User: The target is a bacterial SnoaL-like domain protein.

Target sequence: MTNIEIIQELYRCFREKDDDGFRAICSDDLEWIQNLGFPYGRCRKGAEAVIETVFKGNMREWEDFSYDISQFLDAGSTIVVIGSYAGIHHSTKKQMQAAAAHVYDLRGGKVCRFRMFADTKSMWDAMS

Starting nanobody, numbered sequentially along the chain: QVQLVESGGGLVQAGGSLRLSCAASGYIFLINKIGWFRQAPGKEREGVAAMSGGGRKTLYADSVKGRFTISRDKGKNTVYLQMDSLKPEDTATYYCAAKVPLVGRPAEWQWGQGTQVTVSS

In silico complex, binder last:
């Protein structure tokens, strides 16, 4: 599989809740970094931490949470994905839509680093 | 890639109804929008109805509002266009289309082969 195909498969795993598929794509030393202005922004290590705190956390806090992809950019061992988050906050019922770029580094056909660069204002506004 | 196969076209008298189906396969998890376009002979292709990938938002051309309904079968990756109160002006080839992200450039529409709808007076 090409690095682009691996990242497309990662989004299939996320959308279809295929945690085993996601674990198989990730390196043992995966770093998952969300920018600090994001409500839950921090560095997480390993696929299990991402599944339990990021993926399941988003489902608990947001109704109909999605990342809608507009473009893939192939930079070799780095893949950039341009898209937008959407969701409805469970408590406030306010809608959120936030532009976000995802930057994946791959090594040996596995994702070893994820960096997110996201607009945070819409998310914070919807939470209050 | 995404493959789209339309069905349900045919000949119908004015005032009648038809239901078009679009079966989607392949990398369907990447679809941003899916919908229906139509093209009459000698005219440009025009949007008819569309829905977001999650199905929460729908959009209709003014000429079909109140007469056409887009919907989907959540489990079967099939999108429908229910066409009621059909008019001769609705005669066209109807295309299912999905907007899918590409590598190195923004998302583009990918098209089915089309199904003919003919409304006789």
């Amino acid at each position: 599989m090409t690095n682009i195909e691996i990242i497309q498969e990662l989004y299939r795993c996320f959308r279809e809740k295929d945690d085993d598929g996601f674990r198989a794509i990730c390196s043992d030393d995966l770093e998952w970094i969300q920018n600090l202005g994001f409500p839950y922004g921090r560095c997480r290590k390993g696929a299990e931490a991402v599944i339990e705190t990021v993926f399941k956390g988003n489902m608990r806090e947001w109704e109909d949470f999605s990342y809608d992809i507009s473009q893939f950019l192939d930079a070799g061992s780095t893949i950039v994905v341009i898209g937008s988050y959407a969701g409805i906050h469970h408590s406030t019922k306010k809608q959120m839509q936030a532009a976000a770029a995802h930057v994946y580094d791959l090594r040996g056909g596995k994702v070893c680093r994820f960096r997110m660069f996201a607009d945070t204002k819409s998310m914070w506004d919807a939470m209050s | 890639q995404v493959q789209l196969v339309e069905s349900g076209g045919g000949l119908v008298q004015a005032g009648g109804s038809l239901r078009l189906s679009c079966a989607a396969s392949g990398y369907i998890f990447l679809i941003n929008k899916i919908g229906w376009f139509r093209q009459a002979p000698g005219k440009e292709r025009e949007g008819v109805a569309a829905m977001s990938g999650g199905g929460r938002k729908t959009l209709y051309a003014d000429s079909v509002k109140g007469r056409f309904t887009i919907s989907r079968d959540k489990g079967k990756n099939t999108v429908y266009l229910q066409m009621d109160s059909l008019k001769p002006e609705d005669t066209a080839t109807y295309y299912c289309a999905a907007k899918v992200p590409l590598v190195g450039r923004p998302a583009e529409w990918q098209w089915g082969q089309g199904t003919q709808v003919t409304v006789s007076s």

Advisor: All structures and binding effects discussed here are computed predictions rather than laboratory measurements.

User: Does I31T/P101E improve binding, or is it a liability?

Advisor: It's a large predicted liability. The binder's Ile31, in CDR1, only grazes target Arg15, whereas Pro101, in CDR3, rests against target Ile69, Ser70 and Phe72. The variant has no reliable pose. A charge on that largely nonpolar patch may be costly, though the two replacements aren't separated. The starting design remains the parent sequence.

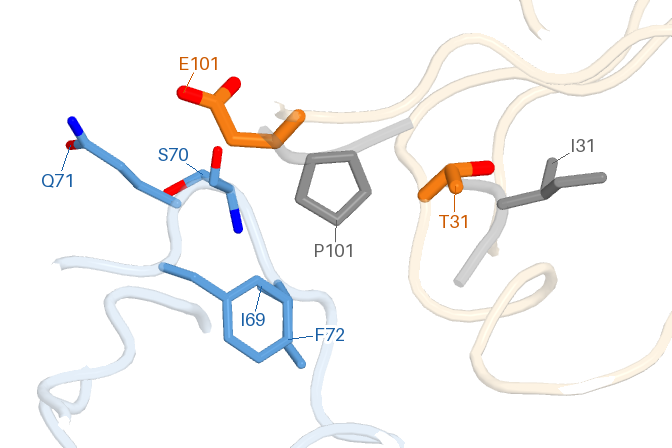
P101E and I31T near target Ile69 to Phe72, with old side chains gray, new ones orange and target residues blue. Throughout, dashed lines are the polar contacts of just the one model drawn; the text follows the consensus of the predictions, so the two can differ.

User: Would you keep the F29W/L102M variant or drop it?

Advisor: Keep it; predicted binding improves. In CDR1, Phe29 lies against the target helix at Gln8 and Arg12, with a backbone hydrogen bond to Arg15. Trp29 keeps that bond, packs against Tyr11, Arg12 and Arg15, and hydrogen-bonds to the Gln8 backbone. Its larger ring and NH donor plausibly help, though it isn't tested alone. Met102 preserves leucine's backbone bond to target Phe72, and the binder's Arg105 gains one to Gln71. This becomes the parent sequence.

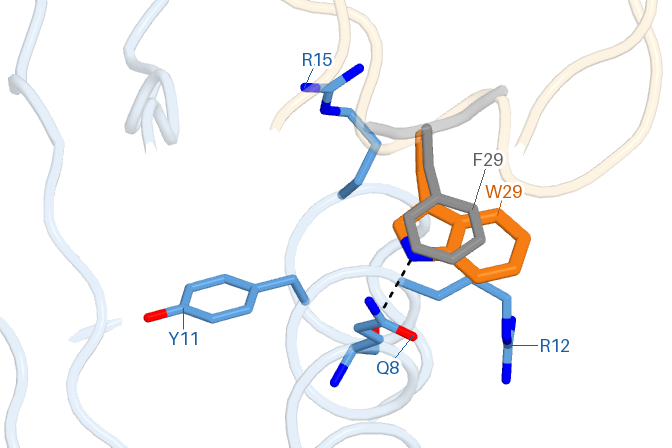
F29W beside target Gln8, Tyr11, Arg12 and Arg15.

User: Were the binder to carry P101V/V103S, how would it fare against the parent sequence?

Advisor: Likely far worse, so the parent stays. No dependable pose emerges. Valine lacks the ring that may hold CDR3 in shape at Pro101, while serine removes the nonpolar side chain that Val103 sets against target Ile4. Either could be responsible.

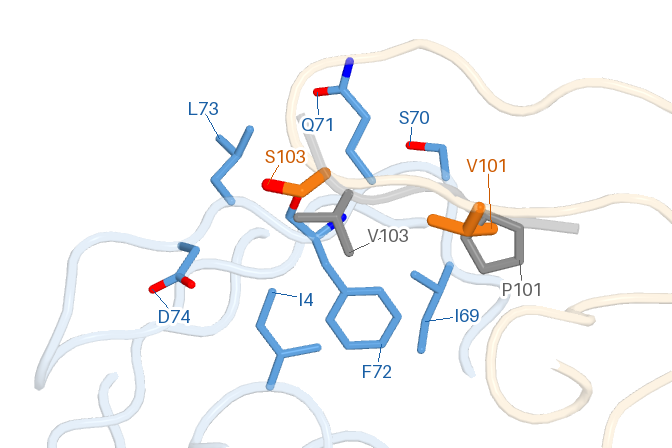
P101V and V103S with target Ile4 and Ile69 to Asp74.

User: Is binding lost with W29F/P101V?

Advisor: Yes, predicted binding declines sharply, and the variant is dropped. The model cannot place it with confidence. Phenylalanine lacks tryptophan's donor for the target's Gln8 backbone, but the starting design docks with Phe29, so suspicion falls more on losing Pro101.

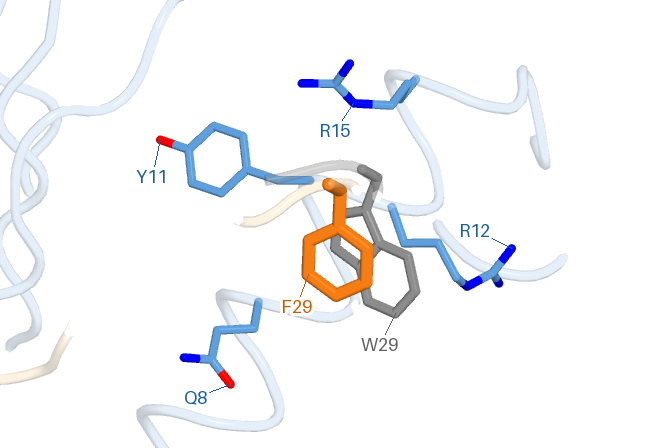
W29F next to target Gln8, Tyr11, Arg12 and Arg15.

User: Is W29Y/P106T likely to strengthen binding?

Advisor: No, it probably weakens it, so the parent stands. Tyr29 contacts target Arg12 and Glu16 and retains the backbone bond to Arg15, but loses the Gln8 bond and Tyr11 packing, which may explain the decline. Thr106, like proline, only brushes target Ser70 and Gln71. Other contacts shuffle: the binder's Arg56 trades a bond to the Asp64 backbone for a salt bridge, and Pro101 slips off Ser70.

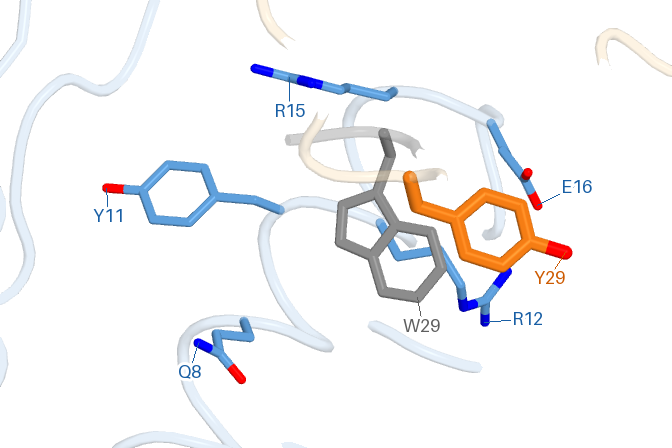
W29Y with target Gln8, Tyr11, Arg12, Arg15 and Glu16.

User: True or false: W29F/N32S strengthens binding to the target.

Advisor: False; modelled binding gets much weaker, and neither replacement is kept. Phe29 retains only the Arg12 packing and the backbone bond to Arg15. Also in CDR1, Asn32 hydrogen-bonds to the backbone of target Ile69, but Ser32 makes no lasting contact, perhaps because it is too short. The loop thus loosens on both helix and strand.

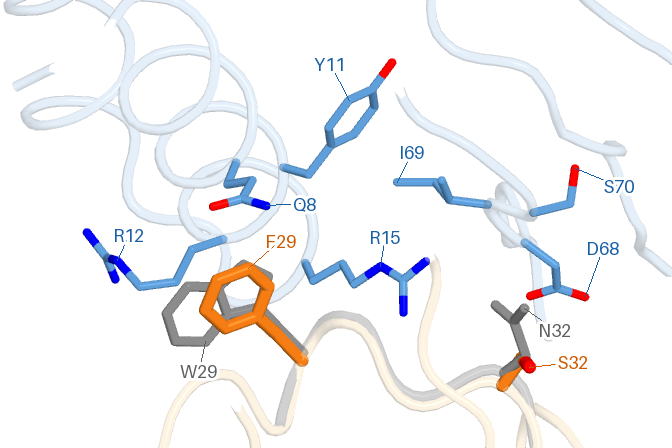
W29F and N32S near target Gln8, Tyr11, Arg12, Arg15 and Asp68 to Ser70.

User: Does N32R/R56L help binding or hurt it?

Advisor: It's predicted to hurt badly, so the parent is unchanged. No trustworthy pose remains. Arginine may be too long where Asn32 meets target Ile69. In CDR2, Arg56 hydrogen-bonds to target Ser66 and the Asp64 backbone and packs against Asp64 and Ala86; a leucine side chain cannot form such bonds.

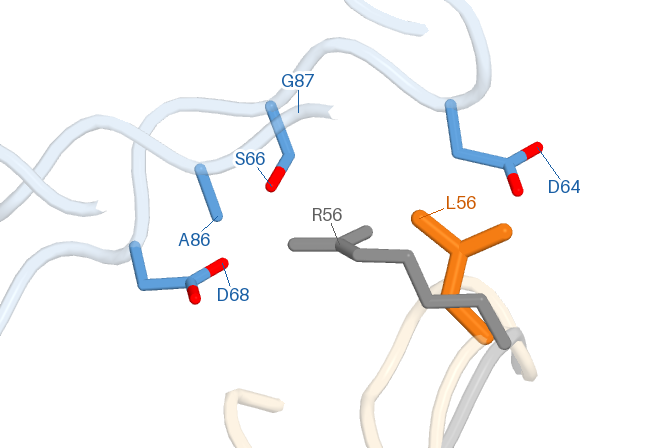
R56L laid onto the earlier design's pose, near target Asp64, Ser66 and Ala86.

User: Would you keep P101R/A107I or drop it?

Advisor: Drop it; computed binding suffers greatly, and the pose becomes uncertain. Arginine puts a long, charged chain where compact Pro101 meets target Ile69 and Phe72. The binder's Ala107 pairs backbone to backbone with target Ser70, and branched isoleucine might crowd that pairing.

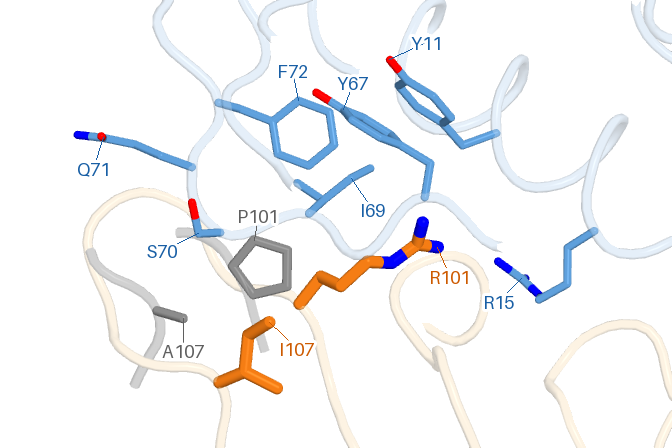
P101R and A107I with target Tyr11, Arg15, Tyr67 and Ile69 to Phe72.

User: How would a binder carrying Y27V/N32L compare with the parent sequence?

Advisor: Likely better, and it becomes the new parent. Leu32 gives up asparagine's hydrogen bond to target Ile69 and instead packs against Asp68 and Ile69, suggesting that a medium-sized nonpolar side chain suits this strand. In CDR1, Tyr27 leans on target Gln8, which Val27 scarcely reaches, and the binder's Arg56 loses its bond to the Asp64 backbone. The new packing may outweigh these losses, but neither replacement is isolated.

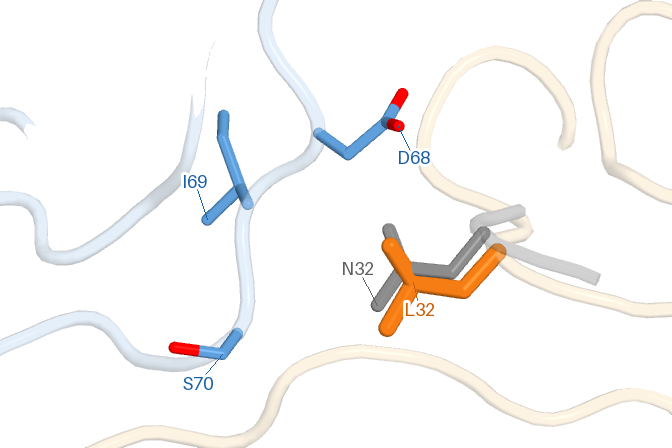
N32L beside target Asp68, Ile69 and Ser70.

User: Is binding lost with L30P/R56F?

Advisor: Yes, it's expected to fall steeply, and the parent stays. The variant finds no convincing pose. The binder's Leu30 spans target Gln8 and Phe72; proline could shorten that reach and distort CDR1. Phe56 also removes the positive charge next to target Asp64.

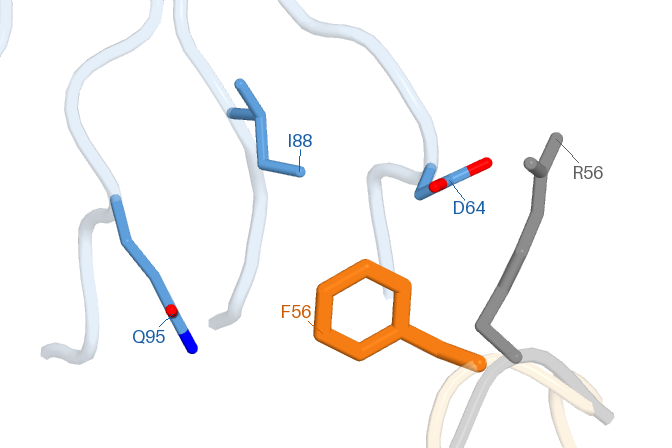
R56F laid onto the earlier design's pose, near target Asp64, Ile88 and Gln95.

User: Is P101E/A107V likely to strengthen binding?

Advisor: No, it probably weakens it greatly, so it is discarded. Docking is again unreliable. Glutamate replaces the proline facing target Ile69 and Phe72, and valine adds branching at the backbone pairing with target Ser70. Pro101 looks important, although each replacement of it comes with a second change.

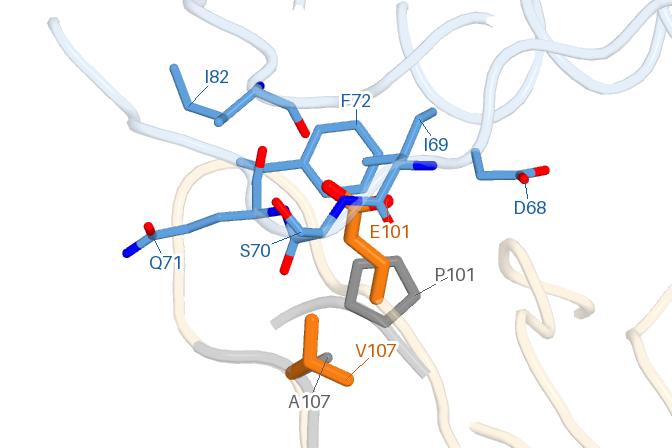
P101E and A107V laid onto the earlier design's pose, near target Asp68 to Phe72 and Ile82.

User: True or false: L32Y/V103Q strengthens binding.

Advisor: False; predicted binding is far weaker, and the parent is retained. There is no settled pose. Tyrosine may be too bulky for Leu32's place against target Asp68 and Ile69, while glutamine brings a polar amide to the nonpolar contact with target Ile4.

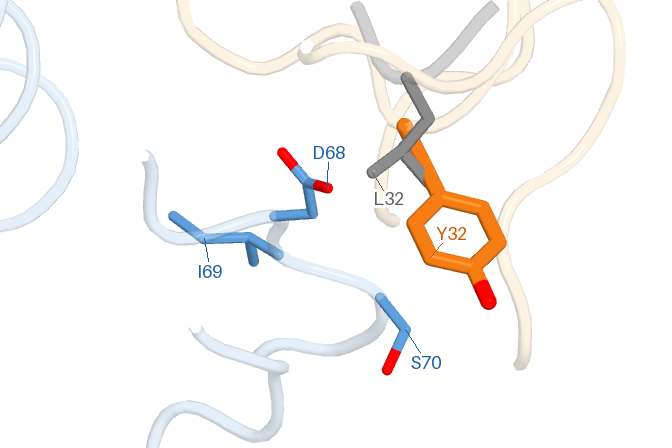
L32Y next to target Asp68, Ile69 and Ser70.

User: Is W29F/A107D an improvement or a liability?

Advisor: A severe liability in the predictions, so it isn't carried forward. No credible pose results. Phe29 offers the target helix less surface and no donor for Gln8. Since other Phe29 designs do dock, the added charge at the binder's backbone pairing with target Ser70 may be the bigger problem.

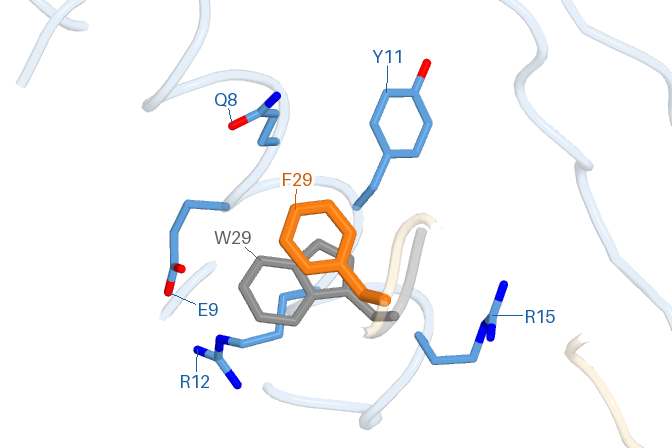
W29F laid onto the earlier design's pose, beside target Gln8, Glu9, Tyr11, Arg12 and Arg15.

User: Would you keep V103Y/G104Y or drop it?

Advisor: Drop it; modelled binding suffers heavily, with no clear pose. The binder's Val103 touches target Ile4, and Gly104 pairs with the backbone of target Phe72. Two large rings may not fit there, and the loop may need glycine's flexibility.

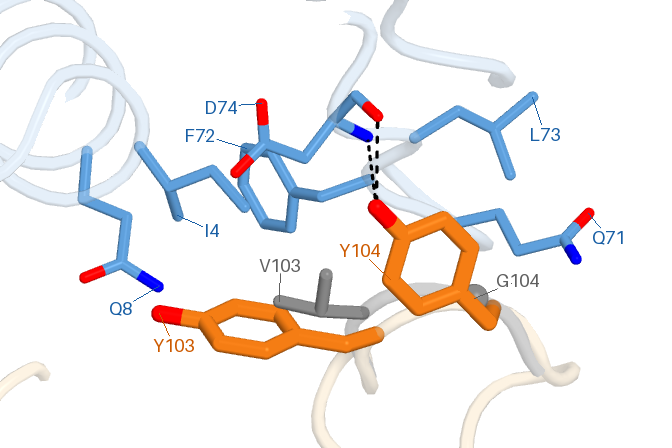
G104Y and V103Y with target Ile4, Gln8 and Gln71 to Asp74.

User: Were the binder to carry W29F/P106D, how would it fare?

Advisor: Likely worse than the parent, which stays. Phe29 still packs against target Gln8, Arg12 and Arg15, but loses Tyr11 and the Gln8 hydrogen bond. Asp106 hydrogen-bonds to target Gln71, which proline merely skims. That exposed bond apparently doesn't offset losing tryptophan, though removing proline could itself carry a cost.

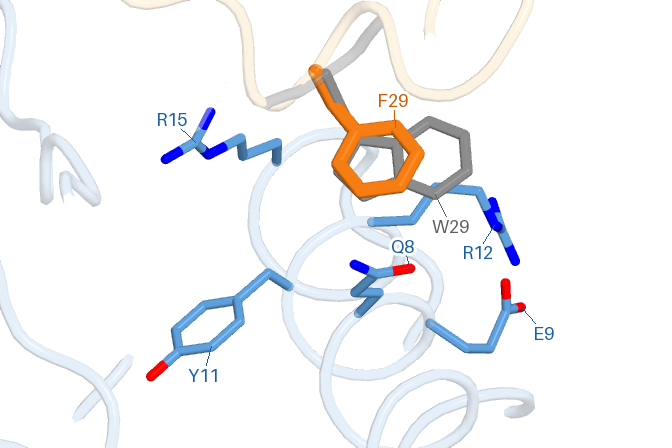
W29F among target Gln8, Glu9, Tyr11, Arg12 and Arg15.

User: Which design is best overall?

Advisor: The one carrying Y27V/F29W/N32L/L102M. It is predicted to bind far better than the start, with moderate confidence in the modelled interface.

Its sequence: QVQLVESGGGLVQAGGSLRLSCAASGVIWLILKIGWFRQAPGKEREGVAAMSGGGRKTLYADSVKGRFTISRDKGKNTVYLQMDSLKPEDTATYYCAAKVPMVGRPAEWQWGQGTQVTVSS

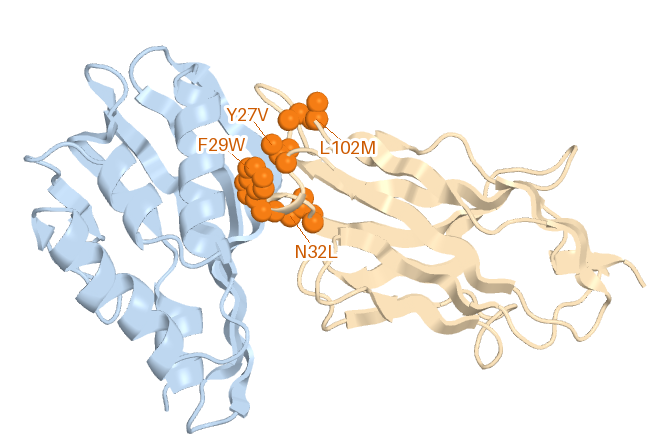
The whole final complex, target pale blue and binder pale orange, with side chains that differ from the start as orange spheres.

User: What does this target want from a binder?

Advisor: The predictions favor tryptophan at binder position 29, covering the target helix from Gln8 to Arg15 and bonding to the Gln8 backbone. They favor medium-sized nonpolar side chains nearby: Leu30 against target Gln8 and Phe72, and Leu32 against Asp68 and Ile69. Arg56 stays beside target Asp64.

In CDR3, they favor Pro101 on target Ile69, Ser70 and Phe72, and Val103 on Ile4. The backbones of Met102, Gly104, Arg105 and Ala107 bond to the target strand from Ser70 to Phe72, with small residues at 104 and 107.

All replacements come in pairs, so individual blame is inferred. Still, the predictions argue against smaller rings at 29, proline at 30, very short or bulky residues at 32, hydrophobic ones at 56, replacing Pro101, polar or large residues at 103, and added bulk or charge at 104 and 107.